The site on this bacterial polyketide cyclase/dehydrase poses a problem of mixed chemistry. Valine, leucine and phenylalanine side chains that favor burial lie among lysines and aspartates that need water or a polar partner, and a strand offers backbone hydrogen bonds. Every complex here is a model, and every binding outcome a prediction drawn from it.

The target sequence: MSKVSMSTRIDASANQVWKVLSDFNGIPVFVDAFEKSTMEGLGVGAVRSLTLKSGGPPIVEKLERIDELAKTLSYSIVTSPLPLKDYFSTVEVIDLGSGQCEVKWYSTFEPKDVPEAEAVKIVEGVYTGGFEGLKKLFGAKLLK

The starting minibinder, 63 residues long: MSRKRRRFLRALRRFLREVRRRYGRRIRIEVDIYLRESPDGDTYYVFAYDERGRSLSSFPYRT

A model of the two together, with the target as the first chain:
């Protein structure tokens, strides 16, 4: 069982960041690698299909859990071109006070036809890109 | 009104119609809009949520 766990600090309130992260179909808004997402279903059991800007088959993922009070969301891969198997991931938003929060993003998976180190680097790259996207978003001007 | 803002407002209206189509025509929608300005173009980030603060949908719009 391979594991990745990463976190970052965001200069925005936990509520603001959770509103962004809890839209399961909204991940292309802040993750630049994705061109678009389409989703079937609502709530737990919903399946998103992510189109990569690089092309190729989509990453298809299922929403497994969402807890509005705890500000956690978990999902799994249904099908994917990535060399991963049994991928299960959780995103959590932790209030730090003073208009700041911490975003934790962690997963378990198995490498598929690649060394573990390669699978780990792929997942870390996705999480790094997502954190960079969140920082760009929350550095933008809120218009109301 | 600038050409870029007019195009964004049209995209926003289409987005809100789709949200109502998916979640019901009578829901109350609240919207947060962020703007990131850049020499290469501007990006609007749009987030829709219900009156309880639960996320409904979102989209980016790049000029």
């Amino acid at each position: 069982m391979s594991k990745v766990s990463m976190s970052t600090r965001i200069d925005a309130s936990a509520n603001q960041v959770w509103k962004v992260l809890s839209d399961f179909n909204g991940i292309p808004v802040f993750v630049d690698a994705f061109e678009k997402s389409t989703m079937e279903g609502l709530g737990v059991g919903a399946v998103r299909s992510l189109t990569l800007k690089s092309g190729g088959p989509p990453i298809v993922e299922k929403l497994e859990r969402i807890d509005e009070l705890a500000k956690t969301l978990s999902y799994s891969i249904v099908t994917s071109p990535l060399p991963l198997k049994d991928y299960f991931s959780t995103v959590e938003v932790i209030d730090l006070g003073s208009g700041q929060c911490e975003v934790k993003w962690y997963s378990t998976f198995e490498p598929k036809d690649v060394p573990e180190a390669e699978a780990v680097k792929i997942v870390e790259g996705v999480y790094t890109g997502g954190f960079e996207g969140l920082k760009k978003l929350f550095g933008a001007k809120l218009l109301k | 009104m600038s050409r870029k803002r007019r195009r964004f407002l049209r995209a926003l209206r289409r987005f809100l119609r789709e949200v109502r189509r998916r979640y019901g025509r009578r829901i109350r929608i609240e919207v947060d809009i962020y703007l990131r300005e850049s020499p290469d173009g501007d990006t609007y980030y749009v987030f829709a949520y219900d009156e309880r603060g639960r996320s409904l949908s979102s989209f980016p719009y790049r000029t």

Each mutant is built on the incumbent, the best design so far, and compared with it. All mutations are in the binder.

We begin with Y45L and Y49E. On the binder's second strand, Y45 rests against target V29 and L137, and Y49 against target K19. Affinity is estimated to be far below the incumbent's, and no reliable pose emerges. Both rings may supply surface that smaller side chains cannot, though the pair hides which loss matters.

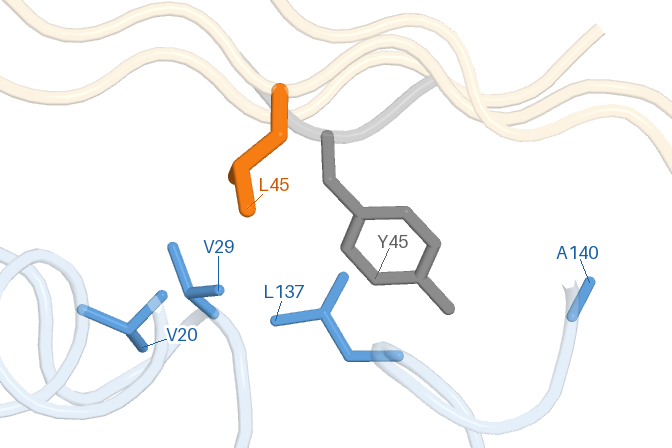
Y45L near target V20, V29, L137 and A140, with the old side chain gray, the new one orange and the target's residues blue. In every panel, a dashed line is a polar contact in that particular model; the text goes by what most predictions agree on, which may be fewer bonds.

G53R replaces a loop glycine that grazes target K19. Predicted binding strength seems about level with the incumbent's. The arginine brings a like charge near K19, while contacts elsewhere are both gained and lost, perhaps cancelling out. The glycine stays.

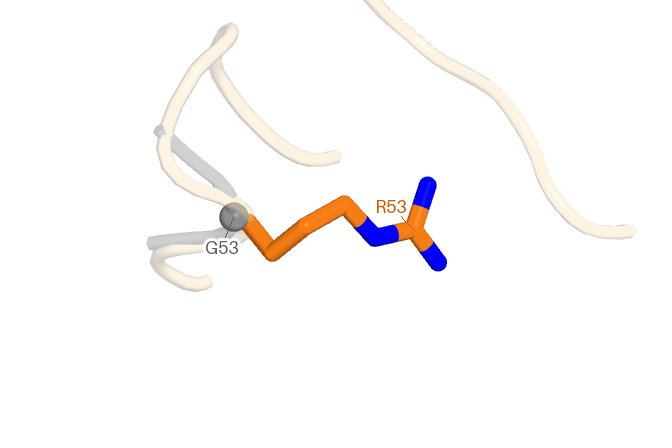
G53R, with the old binder laid onto the new pose and no target residue close enough to draw.

I29R changes a loop residue with no consistent target contact. The mutation is predicted to harm binding, and the binder's placement becomes uncertain. Interface contacts don't explain this; the isoleucine may support the binder's own fold.

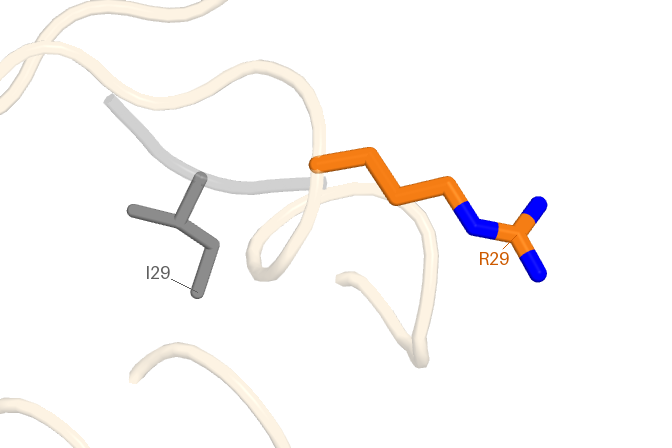
I29R laid onto the earlier pose, with no target residue close enough to draw.

S55Y alters a loop serine that hydrogen-bonds to target S22 and the K19 backbone and lies against target D23. Estimated affinity falls below the incumbent's, with no dependable pose. A ring is probably too bulky for this close polar spot.

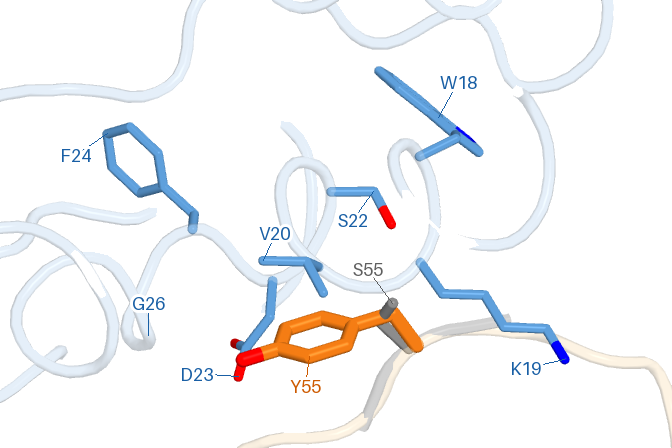
S55Y laid onto the earlier pose, near target K19, S22 and D23.

Y34F removes the hydroxyl from a first-strand tyrosine that contacts target L137, F138 and L142. Modelled binding seems weaker than the incumbent's, and the docking is uncertain. Phenylalanine should suit such neighbors, so those contacts leave the loss unexplained.

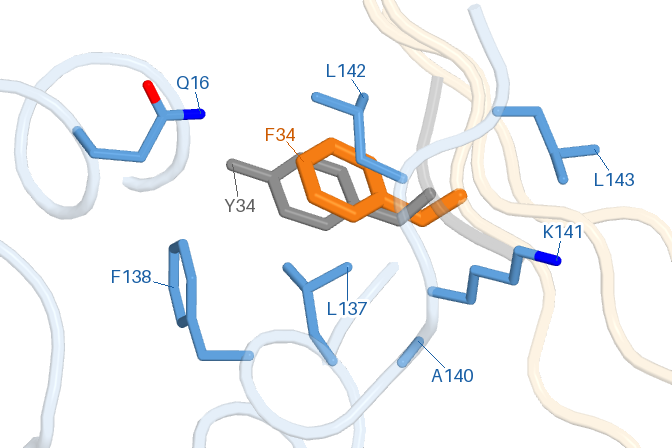
Y34F beside target L137, F138 and L142.

F47Y and S58E come together. F47, on the second strand, sits against target V20, V29 and L137; S58, on the third, hydrogen-bonds to target D23 through both backbone and side chain. The pair is predicted to be very harmful and yields no trustworthy complex. A hydroxyl among hydrocarbons and a carboxylate beside an aspartate are both plausible liabilities.

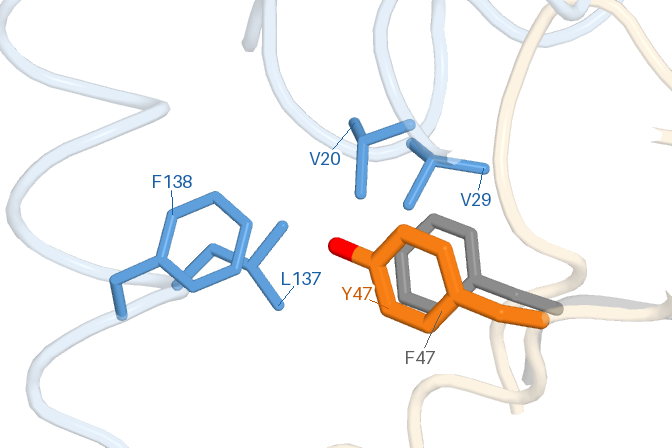
F47Y laid onto the earlier pose, among target V20, V29, L137 and F138.

Next are Y23F and L35D. Helical Y23 touches target L42, while first-strand L35 pairs its backbone with target K141 and leans on target L143. Estimated affinity is far lower than the incumbent's, without a settled pose. I suspect the aspartate, a poor strand former and a poor neighbor for leucine, but it is not tested alone.

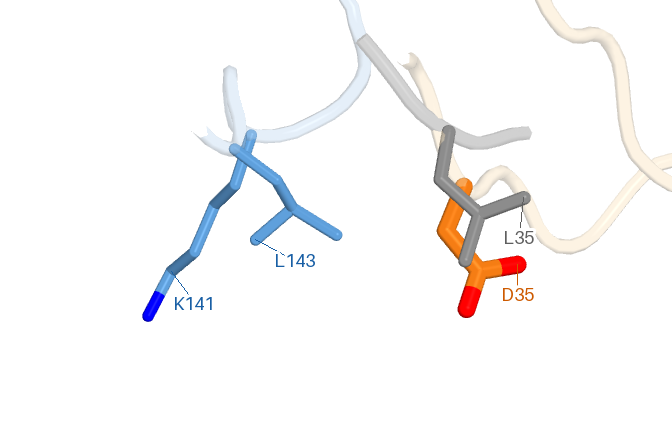
L35D beside target K141 and L143.

L35M and R36I change that same leucine and the adjacent arginine, which lies along target K136. Binding seems weaker in the model, which cannot place the binder with confidence. Methionine's flexibility or isoleucine's shorter reach could be responsible.

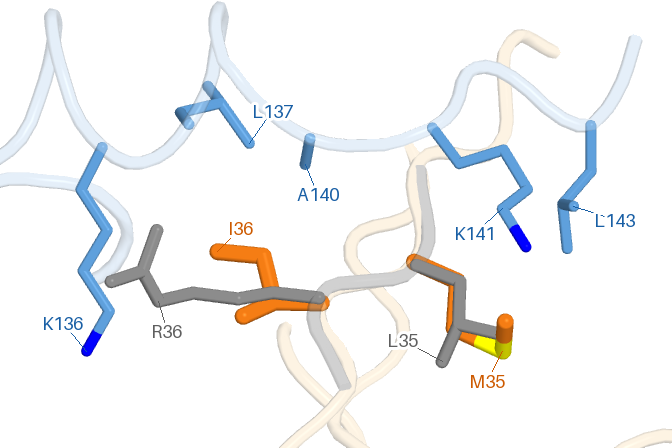
L35M and R36I near target K136, K141 and L143.

R36F and Y49F put phenylalanines at the positions contacting target K136 and K19, respectively. Together they are predicted to hurt binding, and no clear pose results. Each removes a polar group beside a lysine, where water-compatible side chains may be preferred.

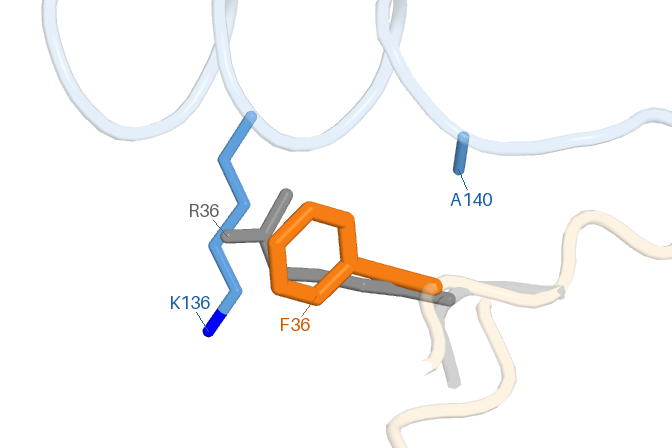
R36F near target K136 and A140.

R22A trims a helical arginine that hydrogen-bonds to the backbone of target M39 and G41 and touches target L42. Affinity is estimated to be close to the incumbent's. Alanine keeps no regular contact, suggesting that those interactions contribute little. The mutation is not kept.

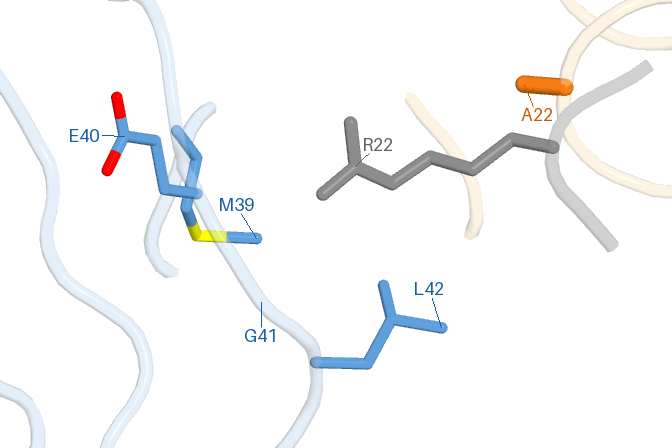
R22A near target M39, G41 and L42.

S58T adds a methyl to the serine bonded to target D23. Computed binding strength seems lower, and the pose is unresolved. The hydroxyl survives, so branching next to the backbone may be the difficulty.

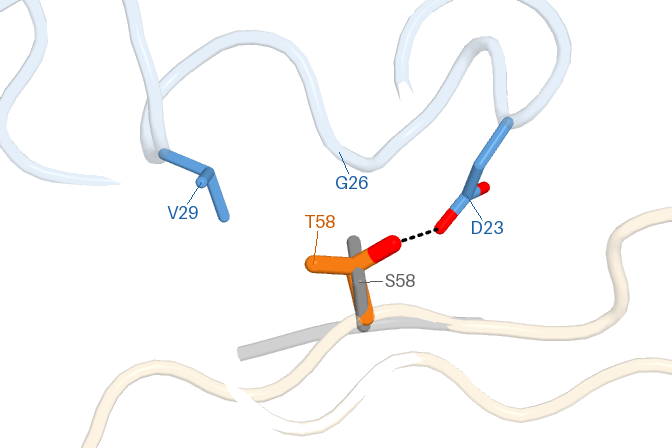
S58T near target D23, G26 and V29.

R36V changes the arginine lying along target K136, this time alone. The mutation is predicted to be harmful, leaving no reliable docking. With isoleucine and phenylalanine also appearing in weaker designs, I infer a preference for a long, flexible side chain with a polar tip.

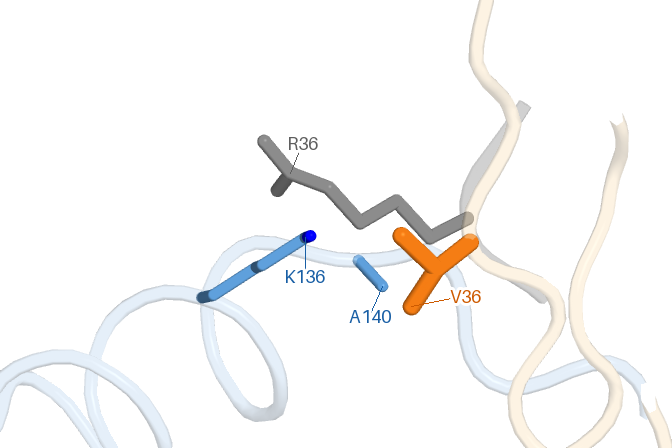
R36V near target K136 and A140.

S58E, by itself, replaces the serine that bonds to target D23. Estimated affinity drops far below the incumbent's, and no convincing pose forms. Repulsion from D23 is the likely cause. This mutation could account for the earlier double mutant's loss, leaving F47Y unjudged.

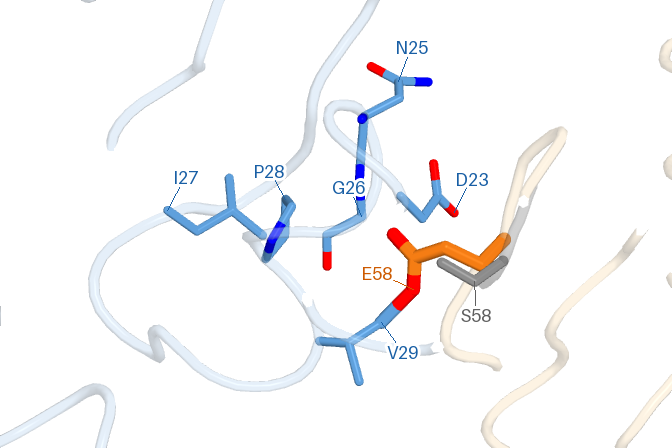
S58E near target D23, G26, P28 and V29.

Y34G strips away the ring that meets target L137, F138 and L142. Modelled binding seems weaker, again with uncertain placement. Lost packing and a floppier strand are plausible reasons, although the phenylalanine result suggests that a ring alone is not enough.

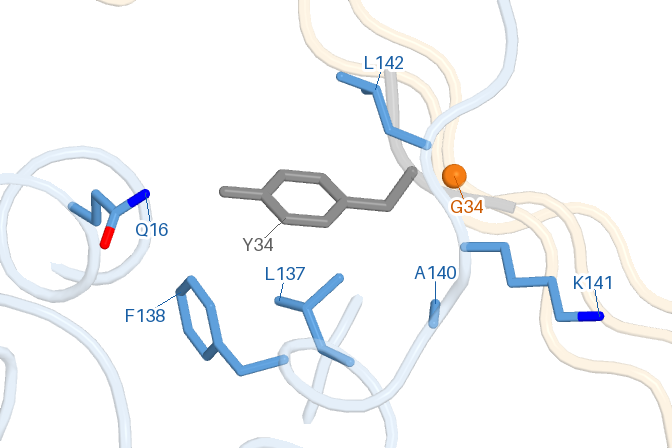
Y34G beside target L137, F138 and L142.

D32E lengthens a first-strand aspartate that only brushes target K19 and L142. The mutation is predicted to benefit binding, and the mutant becomes the incumbent. Glutamate still just grazes L142. Binder Y45 gains target A140 but loses target V29, binder Y34 loses target F138, and binder S55 gives up its bond to target S22. These shifts offer no clear explanation, though glutamate generally suits a strand better than aspartate.

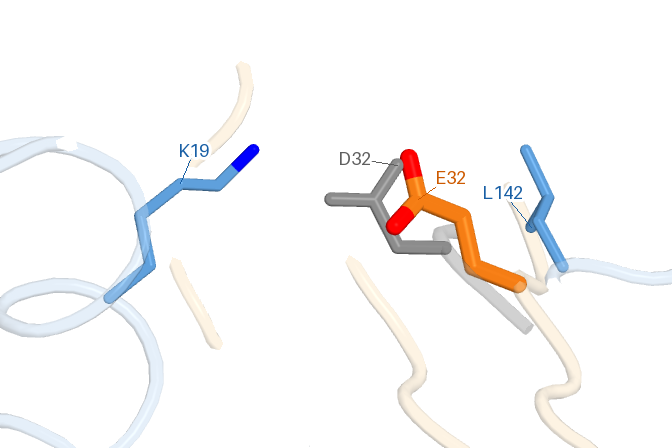
D32E near target K19 and L142.

P60K replaces a third-strand proline that now rests on target P28 and V29. Affinity is estimated to exceed the incumbent's, so the lysine joins E32. It keeps the V29 contact, hydrogen-bonds to the P28 backbone and forms a salt bridge with target D32, while binder E32 gains one with target K19. A hydrocarbon stem with a charged tip apparently suits this spot, outweighing the like charge of nearby target K53.

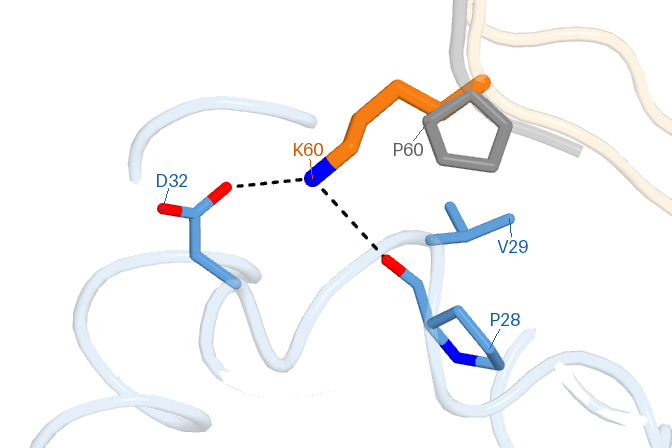
P60K beside target P28, V29 and D32.

E32Q and S58N change the binder glutamate paired with target K19 and the serine bonded to target D23. Predicted binding seems stronger than the incumbent's, and both are kept. Q32 gives up the salt bridge and lightly touches target L142 and K144, while N58 trades the D23 bonds for contact with target V29. Binder S55 now hydrogen-bonds to D23 instead of the K19 backbone, and binder R22 loses its bonds to the target backbone. Neither mutation can take sole credit, but serine's bonds at 58 appear dispensable. Asparagine may fit because it avoids both glutamate's charge and threonine's branching next to the backbone.

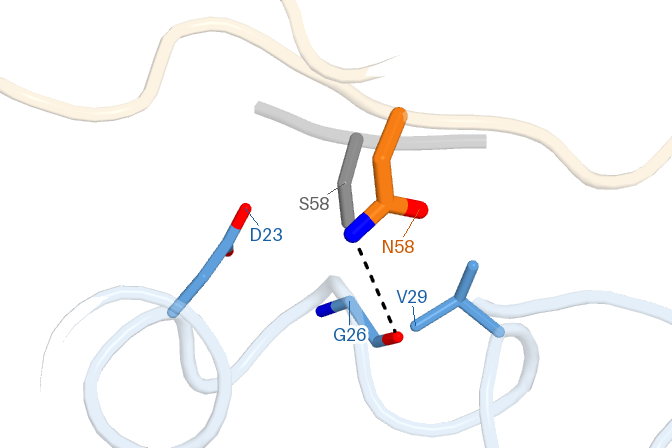
S58N near target D23, G26 and V29.

The best design overall thus differs from the start by D32Q, S58N and P60K. It is predicted to bind far better, with a confidently modelled interface.

Its sequence: MSRKRRRFLRALRRFLREVRRRYGRRIRIEVQIYLRESPDGDTYYVFAYDERGRSLSNFKYRT

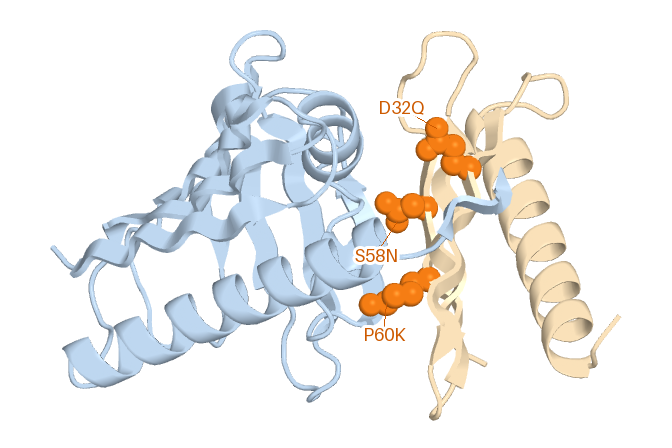
The final complex, with the target pale blue, the binder pale orange and the side chains that differ from the start as orange spheres.

The predictions favor a binder that pairs strands with this target, through the backbones of binder I33 and L35 against target L143 and K141, with both hydrophobic side chains covering L143. Beside them, binder Y34, Y45 and F47 gather around target L137, with F47 also reaching target V20 and V29. Tyrosine is preferred at 34; the case for rings at 45 and 47, and for Y49 against target K19, rests on contacts and double mutants.

Around that core, the models favor polar side chains: a long one at binder 36 along target K136, a small one at 55 for target D23, and neutral asparagine at 58, accompanied by glutamine at 32. Lysine at binder 60 lies over target V29 and, together with binder R62, forms salt bridges to target D32. The arginine at binder 22 seems optional. The predictions argue against an acid or threonine at 58, bulk at 55, a short hydrophobe at 36, arginine at 29 and, less certainly, an acid at 35.